# Reading a minibinder's interface with 5-carboxymethyl-2-hydroxymuconate isomerase

The surface this binder covers is made of helices and neighbouring loops, where small alanines and serines lie among larger nonpolar side chains and acidic glutamates. It belongs to 5-carboxymethyl-2-hydroxymuconate isomerase from Pseudomonadota, and the binder is a 67-residue minibinder that meets it with two helices.

Target sequence: MPHLVIEATANLRLETSPGELLEQANAALFASGQFGEADIKSRFVTLEAYRQGTAAVERAYLHACLSILDGRDAATRQALGESLCEVLAGAVAGGGEEGVQVSVEVREMERASYAKRVVARQR

Starting binder: NPSSSSGAASERFKKFMSLLRKAIATRRRVRKARKAGKSGSKKSKKDARKEKSLRRQIRELLEEAMQ

All structures and changes in binding described here come from computation, not from measurement. Each step makes a mutation in the parent sequence, meaning the best design so far.

At the start, binder helix 1 lays F13, F16, M17, L20 and I24 against the target, while R21, R27, R28 and R31 make polar contacts. Binder helix 2 adds L62, A65 and M66.

## The facing sides of the two helices

Step 1. What does M66->R, near the end of binder helix 2, do to binding?

Result: The mutation is predicted to be neutral, and M66 stays. The methionine rests against target F30 and E37, and so does the arginine. Its long carbon chain can probably stand in for methionine, but no salt bridge with E37 appears, so placing opposite charges close together does not guarantee that they pair.

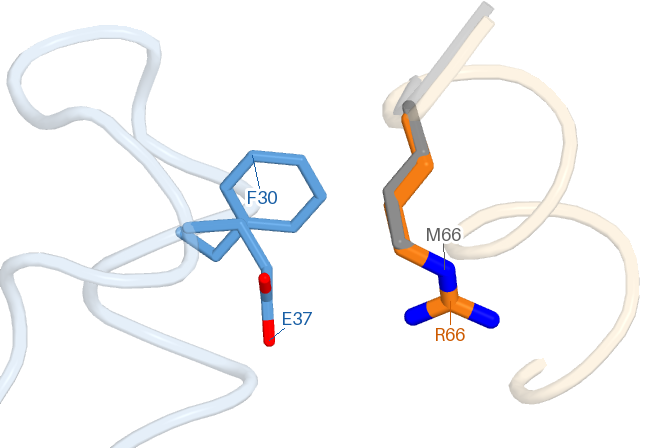
M66->R beside target F30 and E37, with the old side chain in gray, the new one in orange and target residues in blue. Each close-up shows one of several predicted models, with close polar atoms joined by dashes; only those that persist from model to model count as bonds in the text.

Step 2. How does R55->W, which puts a large aromatic ring on binder helix 2, fare?

Result: Computed binding stays about level, and the parent sequence is unchanged. The arginine only grazes target E20, whereas the tryptophan lies against target Q24. Meanwhile, binder R27 loses its salt bridge with E20. The new packing and the lost charge pair may offset each other.

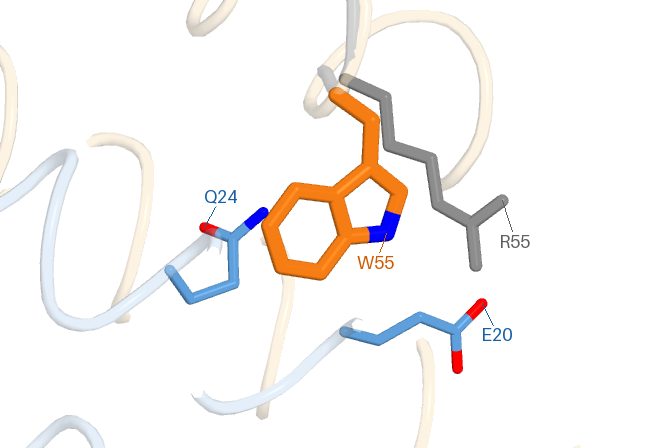
R55->W with target E20 and Q24.

Step 3. What follows from L20->H, a swap of a nonpolar side chain for a polar ring in the middle of binder helix 1?

Result: Computed binding goes up, and H20 enters the parent sequence. The leucine sits against target V87; the histidine keeps that contact and also reaches target Q24. Elsewhere, binder M17 now meets V87, and binder R28 trades a hydrogen bond to the backbone of target A89 for one to that of G90. Histidine offers both a flat face and polar nitrogens, which may suit a spot between a valine and a glutamine, although the neighbouring adjustments could also contribute.

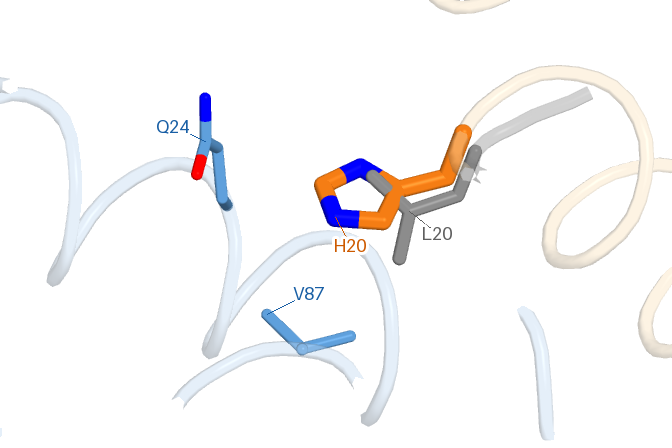
L20->H with target Q24 and V87.

## The N-terminal loop and positions along the helices

Step 4. Does S3->Q, in the binder's N-terminal loop, change anything?

Result: It is predicted to be neutral and is not carried forward. Neither side chain holds a lasting contact with the target. Glutamine reaches farther than serine, but the extra length apparently finds no partner.

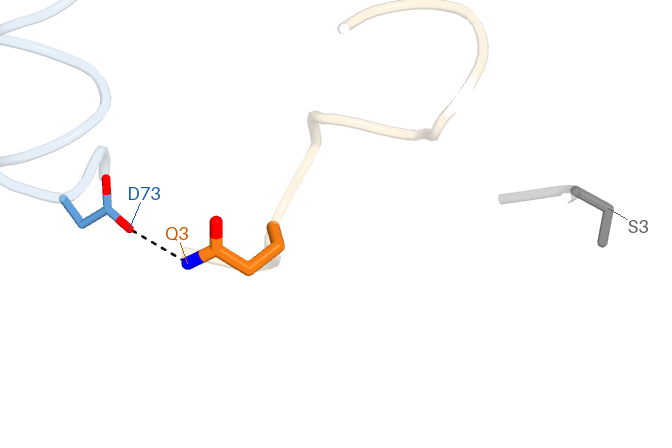
S3->Q with target D73, the old binder superimposed on the new pose.

Step 5. What is the effect of K35->R, farther along binder helix 1?

Result: Computed binding hardly moves, so K35 remains. Arginine keeps the positive charge and offers more ways to donate hydrogen bonds, yet like the lysine it stays free of any stable contact with the target.

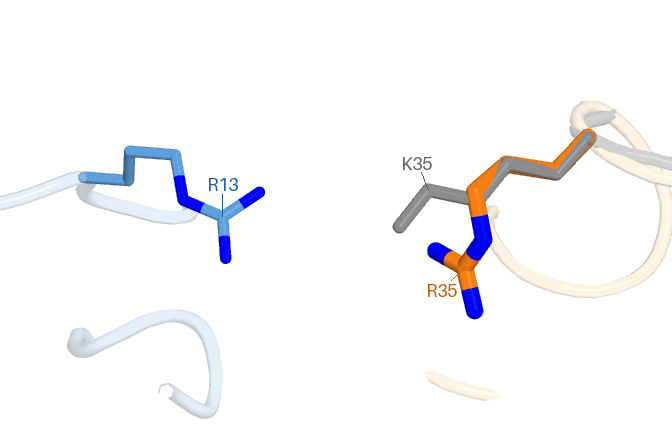
K35->R with target R13.

Step 6. How does R55->W on helix 2 fare in a binder that now carries H20?

Result: This time the mutation is predicted to strengthen binding, and W55 joins H20 in the parent sequence. Here the arginine has no consistent target partner, while the tryptophan again settles against target Q24, where its broad ring offers a flat surface to the glutamine. Binder H20 gives up its own contact with Q24, binder R21 stops packing against target E86, and binder R28 regains its hydrogen bond to the backbone of target A89.

Unlike in step 2, the salt bridge between binder R27 and target E20 survives, which may be why the outcomes differ. The worth of a mutation can depend on the sequence that receives it.

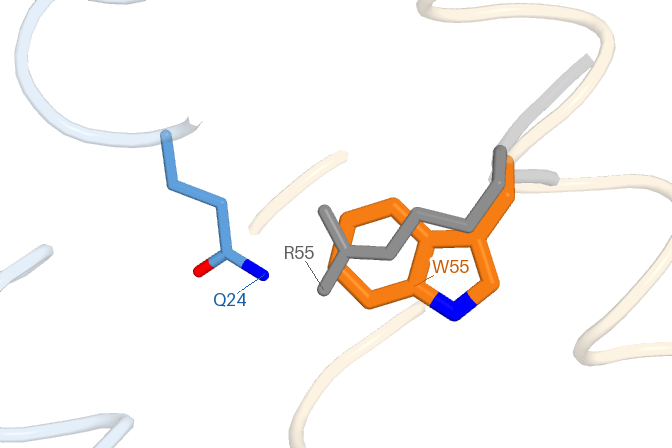
R55->W with target Q24.

Step 7. With both H20 and W55 in place, what does S3->Q do in the binder's loop?

Result: It is again predicted to be neutral, and S3 stays. Serine and glutamine still make no sustained contact with the target, so the change on helix 2 seems to have no bearing on this position.

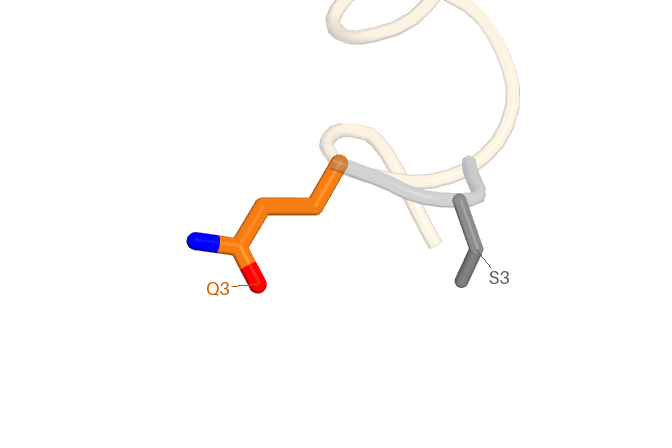
S3->Q, with the old binder superimposed on the new pose and no target residue near enough to draw.

Step 8. What happens when M17->S shortens a side chain on binder helix 1?

Result: The mutation is predicted to be harmless but brings no gain, so M17 is kept. The methionine spreads over target S83, E86 and V87, whereas the serine only brushes S83 and E86. At the same time, binder R12 comes to lie against target A31, and binder F13 picks up target A79 and L80. These new contacts may make up for the lost packing, a reason to inspect the whole interface after every mutation.

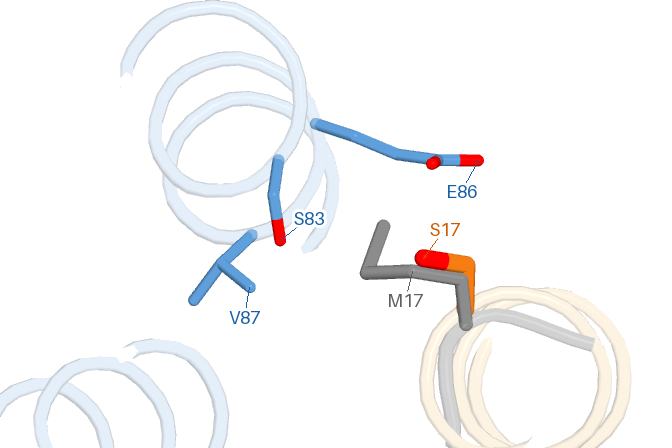
M17->S with target S83, E86 and V87.

## Toward the two ends of the binder chain

Step 9. How does binding respond to S4->N in the binder's N-terminal loop?

Result: Computed binding is essentially unchanged, and the mutation is left behind. Serine and asparagine are both small, polar and comfortable in loops, and neither engages the target steadily from here.

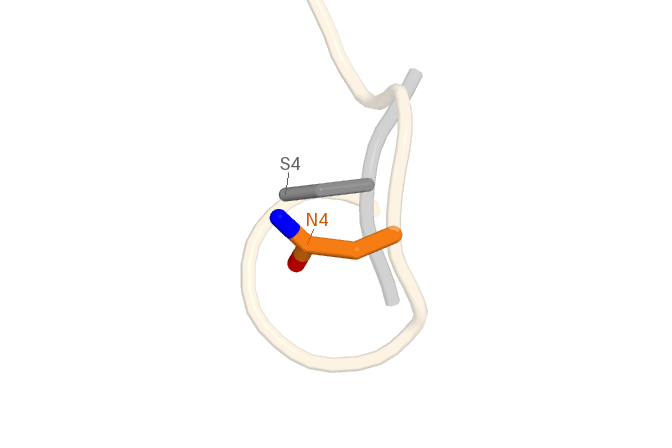
S4->N, with no target residue within drawing range.

Step 10. What comes of E64->A, which removes a negative charge from binder helix 2?

Result: The change is predicted to be neutral, and the parent sequence keeps E64. Losing an acid might seem useful against a surface bearing glutamates, and alanine suits helices. However, neither residue has a persistent target contact, even though the adjacent binder A65 rests on target F30.

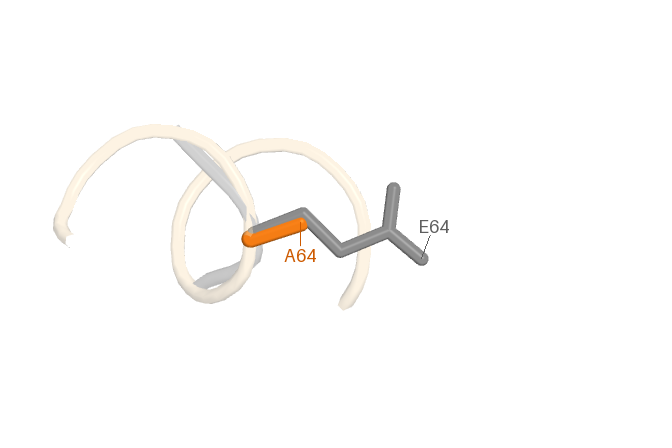
E64->A, with no target residue close enough to show.

Step 11. Does S5->N, at the beginning of binder helix 1, shift binding?

Result: Computed binding holds about steady, so S5 remains. The swap replaces a hydroxyl with an amide, but neither group finds a regular partner on the target.

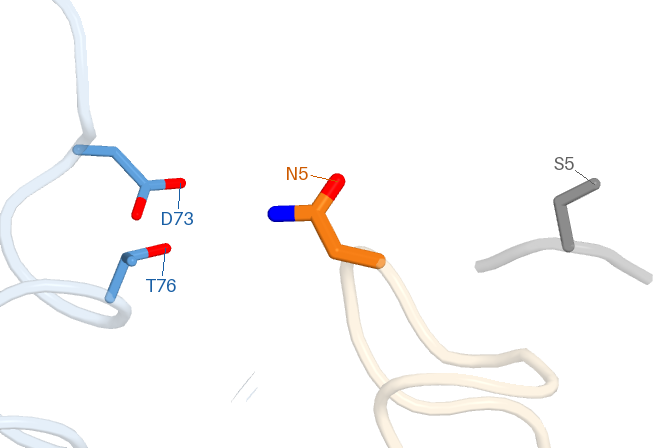
S5->N with target D73 and T76, the old binder overlaid on the new pose.

Step 12. What about K14->A, which trims a long, positive side chain from binder helix 1?

Result: It is predicted to be harmless, without being helpful, and is not adopted. Neither lysine nor alanine keeps in touch with the target, although binder F13 next door does. Successive helix residues point about a hundred degrees apart, so neighbours can have very different roles.

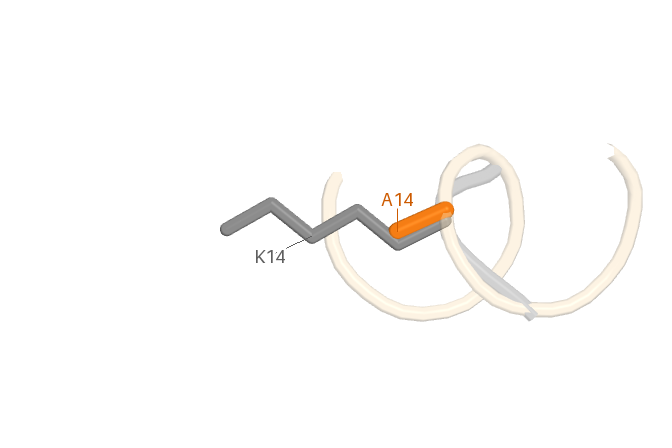
K14->A, with no target residue near enough to appear.

Step 13. How does the design take L62->E, which places an acid on binder helix 2?

Result: The mutation is predicted to be deleterious, and L62 stays. The leucine fits against target A27, while the glutamate makes only glancing contact with A27 and F30. An alanine methyl group and a phenylalanine ring offer a carboxylate little in return for the water it must shed. The likely cause is therefore poorer nonpolar packing combined with an unpartnered charge.

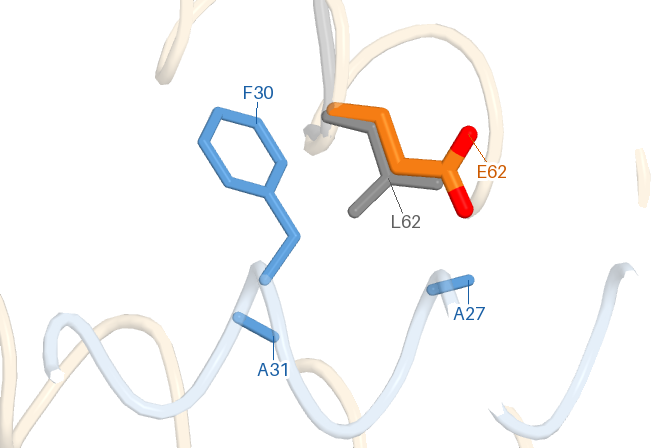
L62->E with target A27, F30 and A31.

Step 14. What does an acid do early in binder helix 1, with A8->E?

Result: Computed binding stays much the same, and A8 is retained. Neither residue settles against the target. In contrast to step 13, this glutamate can presumably remain in water, where its charge costs little.

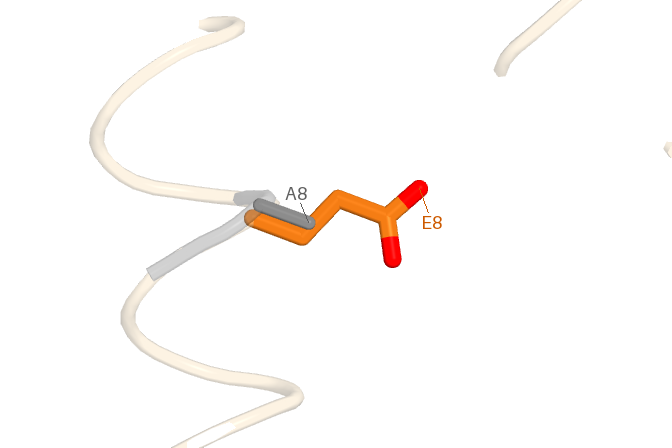
A8->E, with no target residue close enough to be drawn.

## The arginine-rich stretch of helix 1

Step 15. What is the outcome of R27->H on binder helix 1?

Result: Computed binding goes down, so the parent sequence keeps R27. The arginine forms a salt bridge with target E20. The histidine instead leans on target E15, and binder R31 loses its packing against that residue. Being shorter and mostly uncharged at neutral pH, histidine probably cannot replace the charge pair.

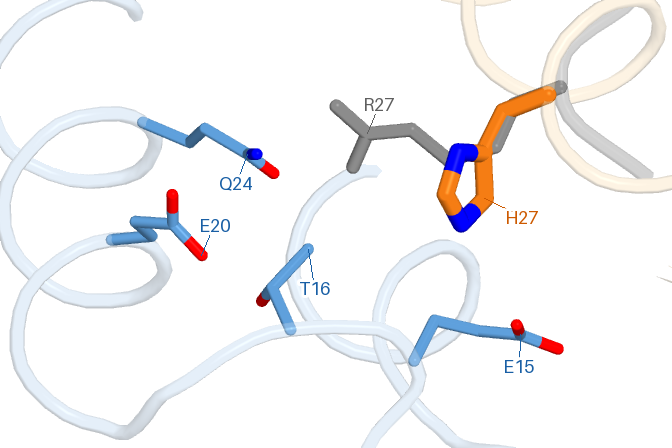
R27->H with target E15, T16, E20 and Q24.

Step 16. How does R27->Y, with a larger ring and a hydroxyl at the same binder position, compare with the parent sequence?

Result: It is predicted to weaken binding and is dropped. The salt bridge with target E20 disappears, while the tyrosine lies against target E15 and hydrogen bonds to both its side chain and its backbone. Binder R31 gains a salt bridge with E15 but loses its hydrogen bond to that residue's backbone, and binder R28 loses its salt bridge with E15.

Both replacements at position 27 give up the positive charge and exchange E20 for E15. This suggests that the original charge pair is worth more than the contacts that replace it.

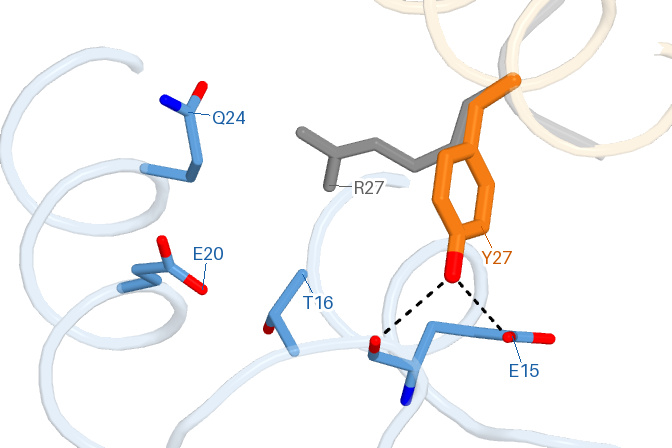
R27->Y with target E15, T16, E20 and Q24.

## The whole interface

The best design carries L20->H and R55->W, and is predicted to bind more strongly than the starting binder.

Final binder: NPSSSSGAASERFKKFMSLHRKAIATRRRVRKARKAGKSGSKKSKKDARKEKSLWRQIRELLEEAMQ

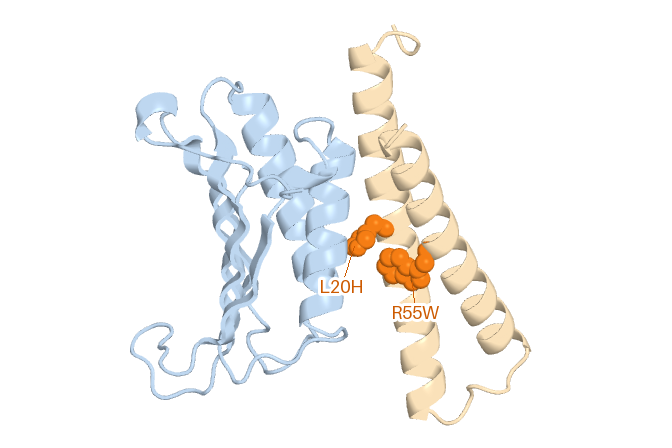
The final complex, with the target in pale blue, the binder in pale orange and the side chains that differ from the start as orange spheres.

The predictions favor a largely nonpolar binder face over the target's helices. Binder F13 and F16 cover the patch around target A31, M17 meets target S83, E86 and V87, I24 covers target G90, and L62, A65 and M66 span target A27, F30 and E37. Positions 17 and 66 tolerate the replacements tried, while F13, F16, I24 and A65 go untested. Rings are favored at binder positions 20 and 55: histidine against target V87 and, once it is present, tryptophan against target Q24.

For the target's glutamates, the predictions favor long, positive side chains. Binder R21 pairs with target E86, R27 with E20 and R28 with E15, while R28 and R31 also hydrogen bond to the target backbone, though only R27 is probed by mutation. The changes tried away from the interface offer no computed gain. Above all, the predictions favor keeping position 62 nonpolar and avoiding an acid there, and keeping arginine rather than histidine or tyrosine at position 27.